Q: A lone tryptophan sits among the charged helical residues of this site. The target is antibiotic biosynthesis monooxygenase from Evansella, with this sequence: MFVTLRKMVVTEGNGDKVTERFGSPGVIEEQEVFVDLTVMKQKAKRGEEEVIVLMRWESEQHWKQWEKSEVHIAMHKANLGKPKPEYIISAEGGRYEVQAVKTAAEK

The starting design is a 75-residue minibinder: SEEEEEDIKGLKAQLEILEEAVKEFEEQTKEFPKEVKEAKKEIKKFRKAIENRDEKAFDIYADIMDKYAPLFLFL

This is the structural model for those sequences.
């Protein structure tokens, strides 16, 4: 299992723009190799707002196939020509191979 | 091989998108000048890796996407 992460810090009042963009219906969840996407907003903070997006894939190879796919390329092309958001303070990402998953015990 | 050529075609398309995204970003704002400078350097490295069919090309692309995709592509 392979996970990609995006972390965005935005100006106050603009966290919902990020959560709406990543939490809205799209084409990624239609991909067979995709597991899920989780959008999280930092709780109880005044000022800057932090959003984390986690994307889970069945394997790194499946993620690589997505990254090079025509569907993904078309999504990136669709963002060209759009105004750049002024509310982004910082952004970073990462790639992670899942080492362990603990699941609640069944009763 | 046909599979290898399709992989190169996909990476080349992503390269062209990244180049245009940085160009558009610079036309719209002067913010993040350090990130723009660094991104251009990494994109040039990515282009060379594609041209040389370097097996590291995807890793270079992935590093660029981790650091810069949210900023330049809003992703």
């Amino acid at each position: 299992m392979f996970v990609t992460l995006r972390k965005m810090v935005v100006t106050e009042g603009n966290g919902d723009k990020v959560t709406e963009r990543f939490g809205s219906p799209g084409v990624i969840e239609e991909q067979e190799v995709f597991v899920d996407l989780t959008v999280m907003k930092q709780k109880a903070k005044r000022g800057e707002e932090e959003v984390i997006v986690l994307m889970r894939w069945e394997s790194e190879q499946h993620w690589k196939q997505w990254e090079k796919s025509e569907v993904h390329i078309a999504m990136h092309k669709a963002n060209l020509g759009k105004p750049k958001p002024e509310y982004i303070i910082s952004a970073e990402g990462g790639r992670y191979e899942v080492q362990a998953v603990k699941t609640a015990a069944e009763k | 091989s046909e599979e290898e050529e399709e992989d190169i075609k996909g990476l080349k398309a992503q390269l062209e998108i990244l180049e245009e995204a940085v160009k558009e970003f610079e036309e719209q704002t002067k913010e993040f000048p350090k990130e723009v400078k660094e991104a251009k350097k990494e994109i040039k490295k990515f282009r060379k890796a594609i041209e040389n069919r370097d097996e590291k090309a995807f890793d270079i692309y992935a590093d660029i996407m981790d650091k810069y995709a949210p900023l330049f592509l809003f992703l």

How do they meet?

A: The structures and binding outcomes here are all computed, and none is measured. Binder F58 rests against that tryptophan, target W63. The binder's first helix runs along target I73, H76 and L80, its third reaches strand residues R6 and R95, and its tail meets R21. This design is the first incumbent, the best so far, which each variant is built on and compared with.

Q: How should A62L+M65R+D66N rank against the incumbent?

A: Below it, by prediction. Binder D66 forms salt bridges with target R6 and R95 and a backbone hydrogen bond with G93; neutral N66 keeps none of these. R65 pairs with target E67 but brings positive charge near R6, while L62 shifts from target R95 toward W63. Removing an acid from between arginines is a plausible cause.

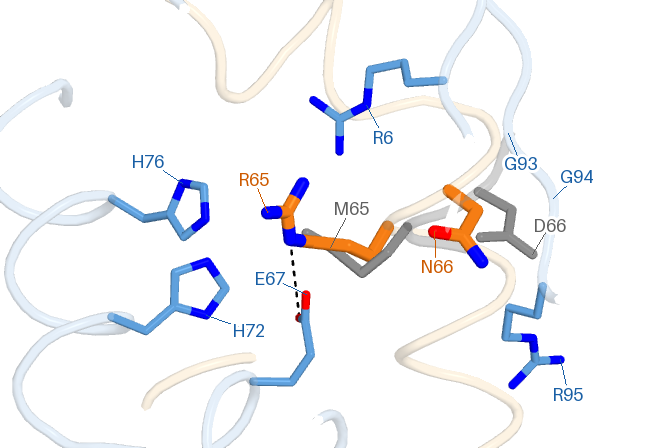
Binder D66N and M65R near target R6, E67 and R95, with old side chains gray, new ones orange and target residues blue. These views use one predicted model apiece and draw its polar contacts as dashes; some don't hold up in repeat predictions, and the text doesn't count them.

Q: How does D63W+M65S alter recognition of the target?

A: Predicted recognition is about unchanged. Binder position 63 loses its salt bridge with target R95, and the small serine at 65 no longer reaches target H76. Neither contact appears essential.

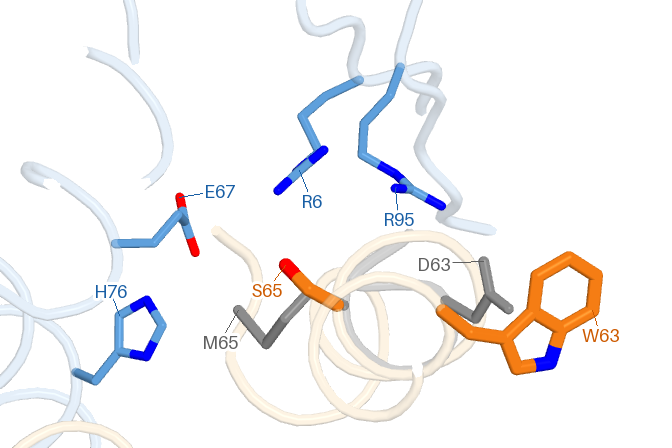
Binder M65S and D63W with target R6, E67, H76 and R95.

Q: How does G10E+E24L+F74Y look for binding?

A: Poor: predicted binding deteriorates. Binder E10 gains contact with target K68, but L24 cannot make the glutamate's hydrogen bond to the target G81 backbone. In the tail, Y74 keeps target R21 and P85 while exchanging Y87 and I88 for K82. The more polar ring may suit that hydrophobic patch less well.

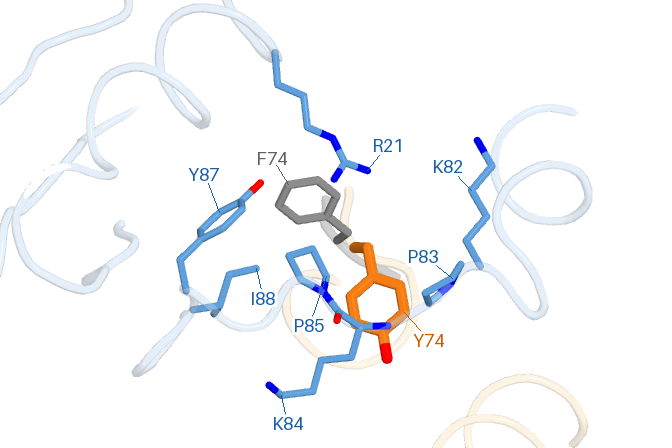
Binder F74Y beside target R21, P85, Y87 and I88.

Q: Where does D59T+D63H+L75Q rank?

A: Level with the incumbent in the predictions. Binder position 59 has no lasting contact either way. Q75 stays against target H76 and adds a backbone hydrogen bond to target R6. Position 63 again gives up its salt bridge with target R95 without apparent cost.

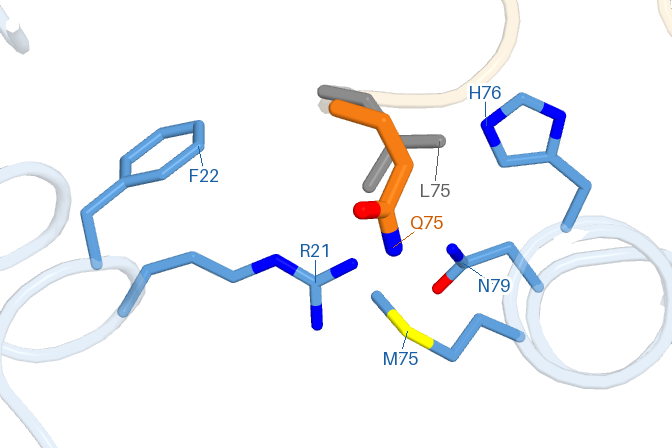
Binder L75Q near target R21, F22 and H76.

Q: What does D7W+Q14R+Q28Y do to recognition?

A: Recognition is predicted to worsen. Binder W7 lies against target K68 but forfeits the salt bridge. R14 reaches the target K68 backbone while losing the hydrogen bond to H76, and Y28 trades the target K82 backbone for E86. Several polar contacts are rearranged together, so the blame cannot be assigned.

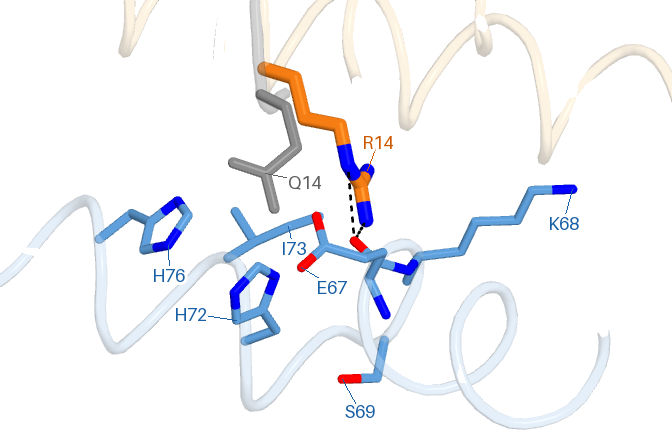
Binder Q14R with target E67, K68, I73 and H76.

Q: What is the binding outlook for E24D+P33K+P70I?

A: Very poor: predicted binding falls sharply, and the model cannot place the binder reliably. In the incumbent, E24 meets target L80 and G81, P70 rests on target R6 and A91, and P33 stays clear of the target. Replacing two prolines could disturb the binder's shape, but there are no dependable new contacts to support an explanation.

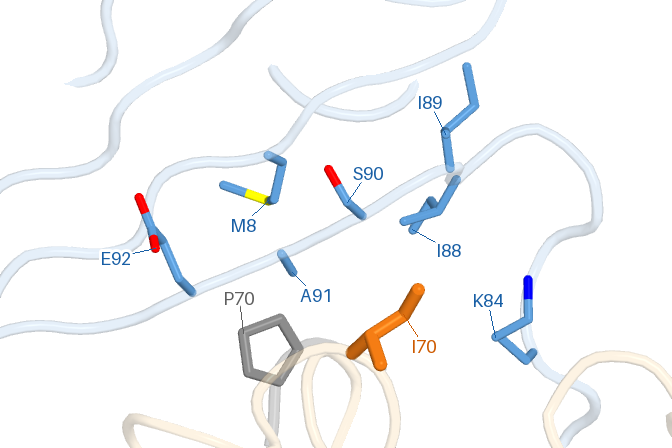
Binder P70I near target M8, I88 and A91.

Q: How does E24Y+F25D compare with the incumbent?

A: It is predicted to rank level. Binder Y24 keeps the hydrogen bond to target G81 and spreads over K82 and P83, while D25 largely lets go of target K84. Binder Q28 loses its hydrogen bonds to that loop, and L71 gains target S90 and A91. The gains may offset the losses.

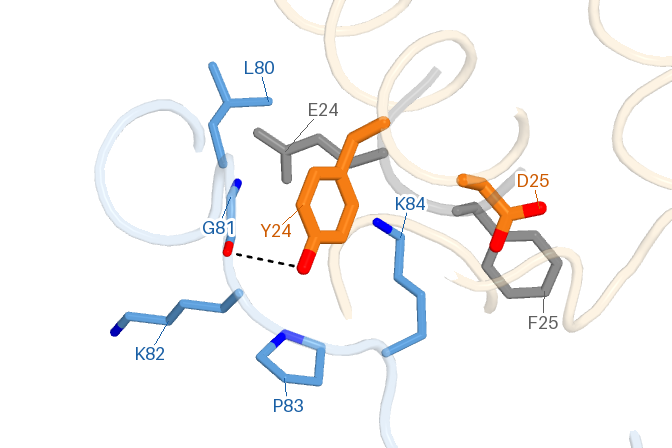
Binder E24Y and F25D along the target loop from L80 to K84.

Q: How does Q14N+Y61F+P70V affect recognition?

A: Predicted recognition improves, and this variant becomes the incumbent. The mutated residues themselves touch less: binder N14 keeps only its hydrogen bond to the target E67 backbone, F61 lacks the hydroxyl that bonded to E67, and V70 merely grazes target I88 and A91. However, binder A69 now meets target A91 and E92, and L73 meets M8. Replacing proline may let the helix end settle onto the strands.

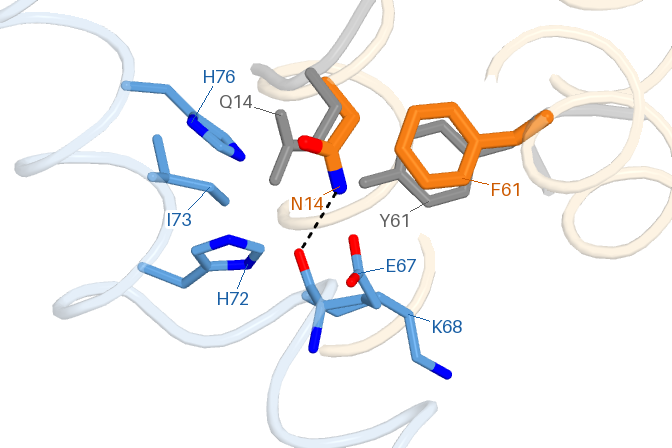
Binder Q14N and Y61F near target E67, I73 and H76.

Q: How does E20L+F32I+F74Q look?

A: Unfavorable, with weaker binding predicted. Binder L20 keeps target L80, but I32 loses the phenylalanine's contact with target I89. Q74 leaves target R21, P85 and I88 for H76. Removing two aromatic rings from largely hydrophobic partners probably costs more than the new contacts nearby return.

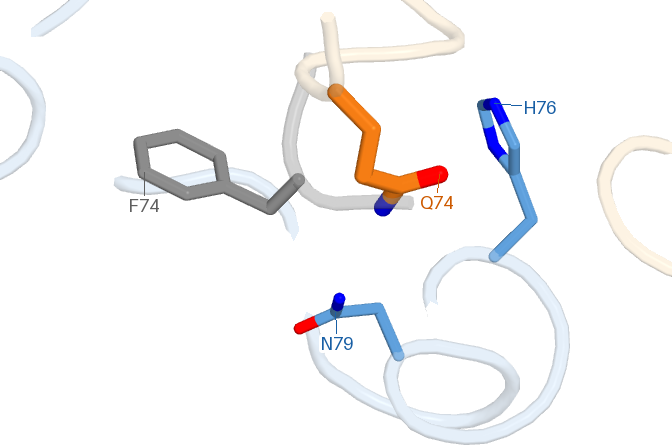
Binder F74Q near target H76 and N79, with the old binder laid onto the new pose.

Q: How should E6N+I17V be ranked?

A: Level, according to the predictions. Binder N6 removes a negative charge near target E70. The shorter V17 keeps target H76 and K77 but loses I73, which binder N14 picks up. Neither mutation is carried forward.

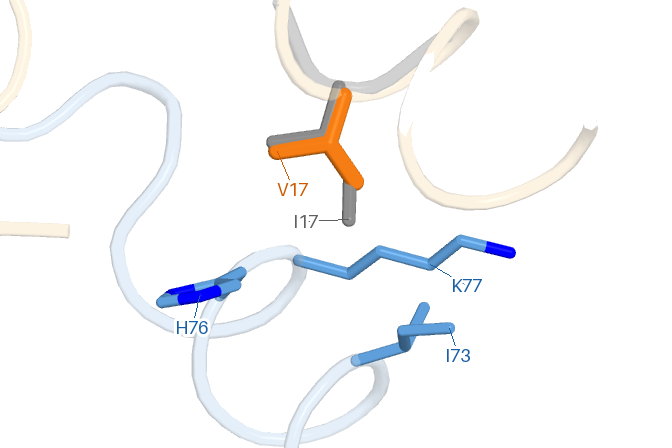
Binder I17V against target I73, H76 and K77.

Q: How does E24A+E31D change recognition?

A: Hardly at all, by prediction. Binder A24 loses the hydrogen bond to target G81 and most contact with L80, and D31 gives up a faint touch on target I88. That hydrogen bond therefore seems dispensable, and an unlikely sole explanation for the earlier decline with E24L.

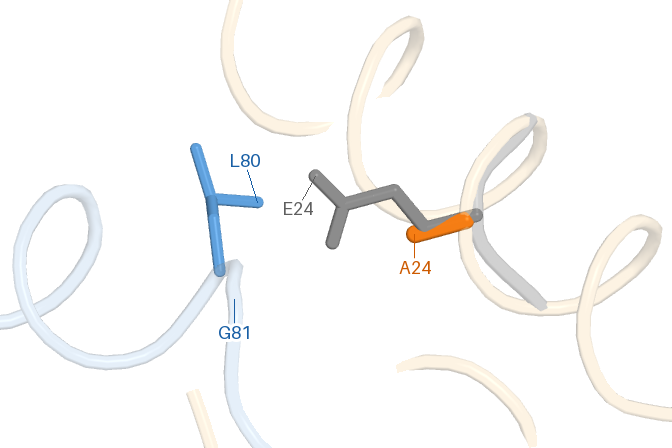
Binder E24A beside target L80 and G81.

Q: What are the prospects for E24V+F58R?

A: Poor, since predicted binding drops. Binder V24 loses much the same contacts as the tolerated alanine, which directs suspicion toward position 58. There the phenylalanine covers target W63, K64, E67 and K68. Arginine gains a salt bridge with E67, but leaves W63 and puts positive charge beside K68.

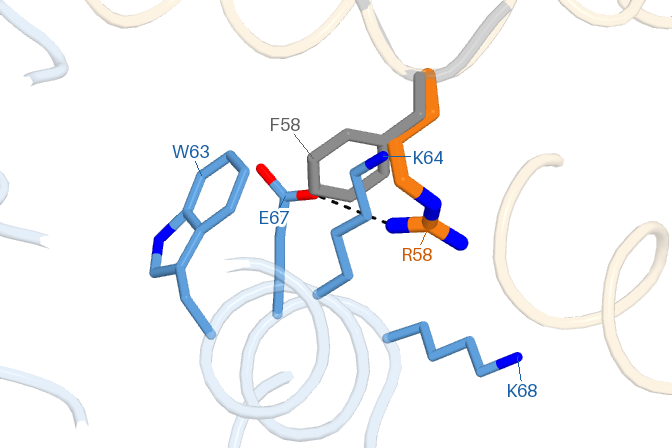
Binder F58R with target W63, K64, E67 and K68.

Q: Where does D7E+G10R+V70I stand against the incumbent?

A: Below it in the predictions. Binder E7 keeps the salt bridge with target K68, R10 bonds to that residue's backbone, and I70 contacts target K84, S90 and A91. Meanwhile binder Q28 loses its hydrogen bonds to target K82 and K84. The larger residues may shift the pose, though the contacts give no clear explanation.

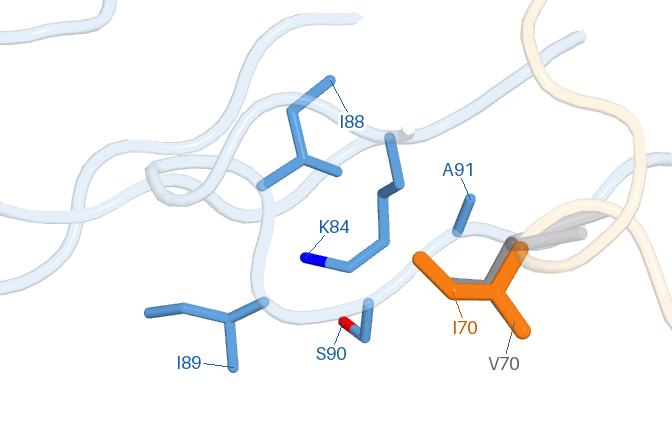
Binder V70I near target K84, S90 and A91.

Q: How does Q28L+F32K+D63Q alter recognition?

A: Predicted recognition worsens greatly. Leucine lacks the amide with which binder Q28 bonds to the target K82 and K84 backbone, and it loses steady contact altogether. K32 replaces ring packing on target I89 with a backbone hydrogen bond. Q63 loses the salt bridge to target R95, but that loss is tolerated in other variants, so positions 28 and 32 are likelier causes.

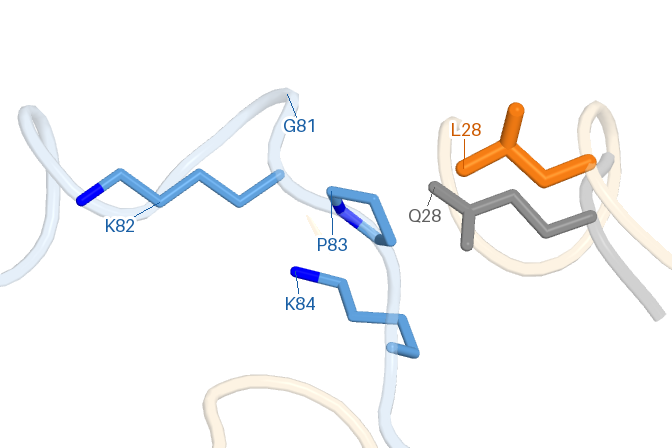
Binder Q28L beside the target loop from G81 to K84.

Q: How does G10K+N14L+E20Q look for binding?

A: Promising: predicted binding improves, making this the incumbent. Binder K10 reaches target K68 and I73, which glycine scarcely touches, and bonds to the K68 backbone. L14 exchanges a hydrogen bond to target E67 for hydrophobic contact with I73, while Q20 stays on target L80. The tail also gains hydrogen bonds to target H76 and N79. Leucine is a natural partner for isoleucine, but the three mutations share the credit.

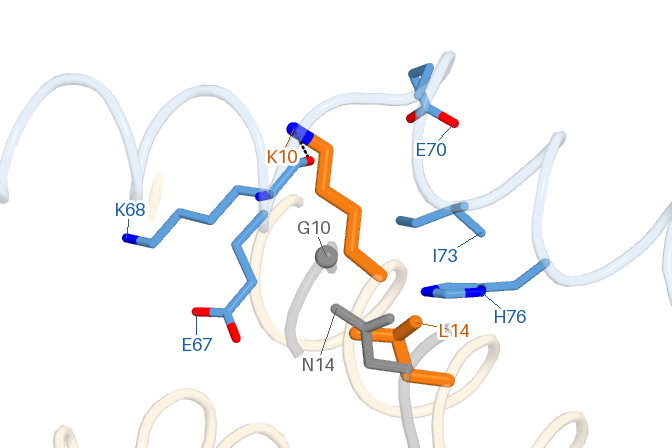
Binder G10K and N14L near target E67, K68 and I73.

Q: How should A21Q+Q28F+A62Y be ranked?

A: Below the incumbent, by prediction. Binder Q21 gains target L80, and Y62 adds target E67 to the alanine's contacts with W63 and R95. However, F28 cannot hydrogen-bond to target K84, and binder F74 loses target R21 and N79. The added bulk may unseat the tail.

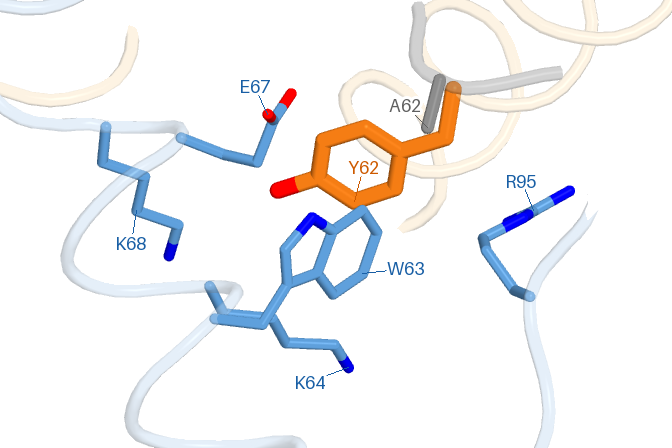
Binder A62Y among target W63, E67 and R95.

Q: What does D59E+F61R do to recognition?

A: It is predicted to improve, and this variant takes over as incumbent. Binder R61 forms a salt bridge with target E67, which the phenylalanine only brushes, while E59 gives up the aspartate's salt bridge with target K64. Binder A13 and I17 regain target I73, though K10 loses it along with its hydrogen bond. The new charge pair is a plausible source of the gain.

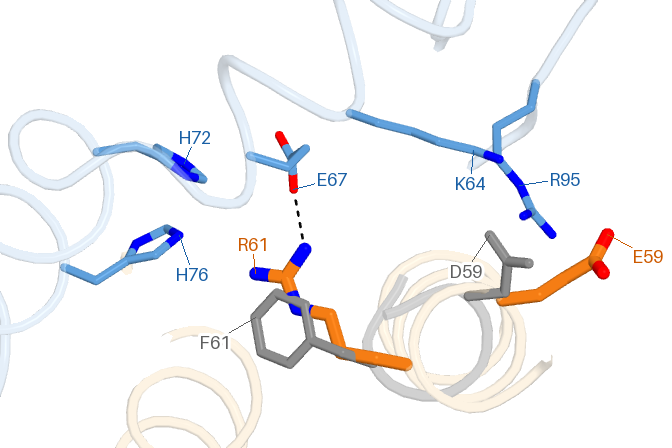
Binder F61R and D59E near target K64, E67 and R95.

Q: And how does A13F+E24Q+L75R look?

A: Poor; predicted binding declines. Binder F13 contacts target I73 just as alanine does. Neutral Q24 keeps target L80 and G81 but loses the salt bridge that E24 makes with K84 in this incumbent. R75 gives up packing on target H76 and L80 for a hydrogen bond to the K82 backbone. Making the binder more positive beside this lysine-rich loop may be unhelpful.

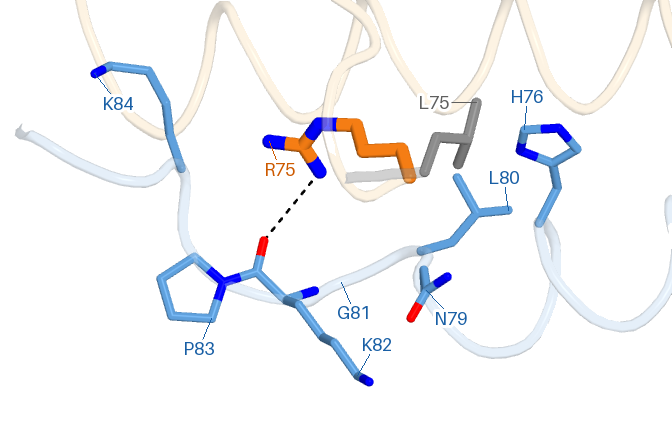
Binder L75R near target H76, L80 and K82.

Q: Which design is best overall?

A: The incumbent carrying G10K+Q14L+E20Q+D59E+Y61R+P70V relative to the start. Its predicted binding is far better than the starting design's, and its interface is modelled with confidence. Its sequence is: SEEEEEDIKKLKALLEILEQAVKEFEEQTKEFPKEVKEAKKEIKKFRKAIENRDEKAFEIRADIMDKYAVLFLFL

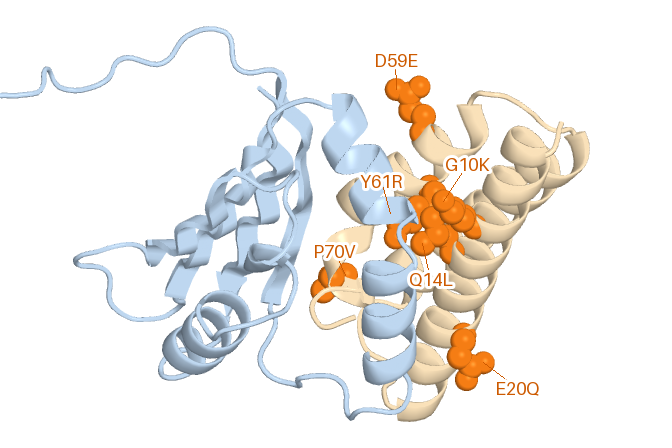
The final complex, with the target pale blue, the binder pale orange and side chains that differ from the start as orange spheres.

Q: What does this target want from a binder?

A: The predictions favor hydrophobic cover with carefully placed charges, although mutations come in groups, so each preference is an inference. On the binder's first helix, they favor L14 and I17 against target I73, the amide of Q28 on the target K82 and K84 backbone, and D7 and K10 near target K68. On the third helix, they favor aromatic F58 over target W63, basic R61 opposite target E67, acidic D66 between target R6 and R95, and valine at 70. In the loops, they favor F32 on target I89 and F74 against target R21, P85 and Y87.

Binder position 63 appears flexible, and 24 tolerates alanine or tyrosine in some settings. The predictions argue against replacing Q28 or those three phenylalanines, neutralizing D66, enlarging A62, or putting isoleucine at 70. Extra contacts from a larger side chain do not by themselves bring better predicted binding.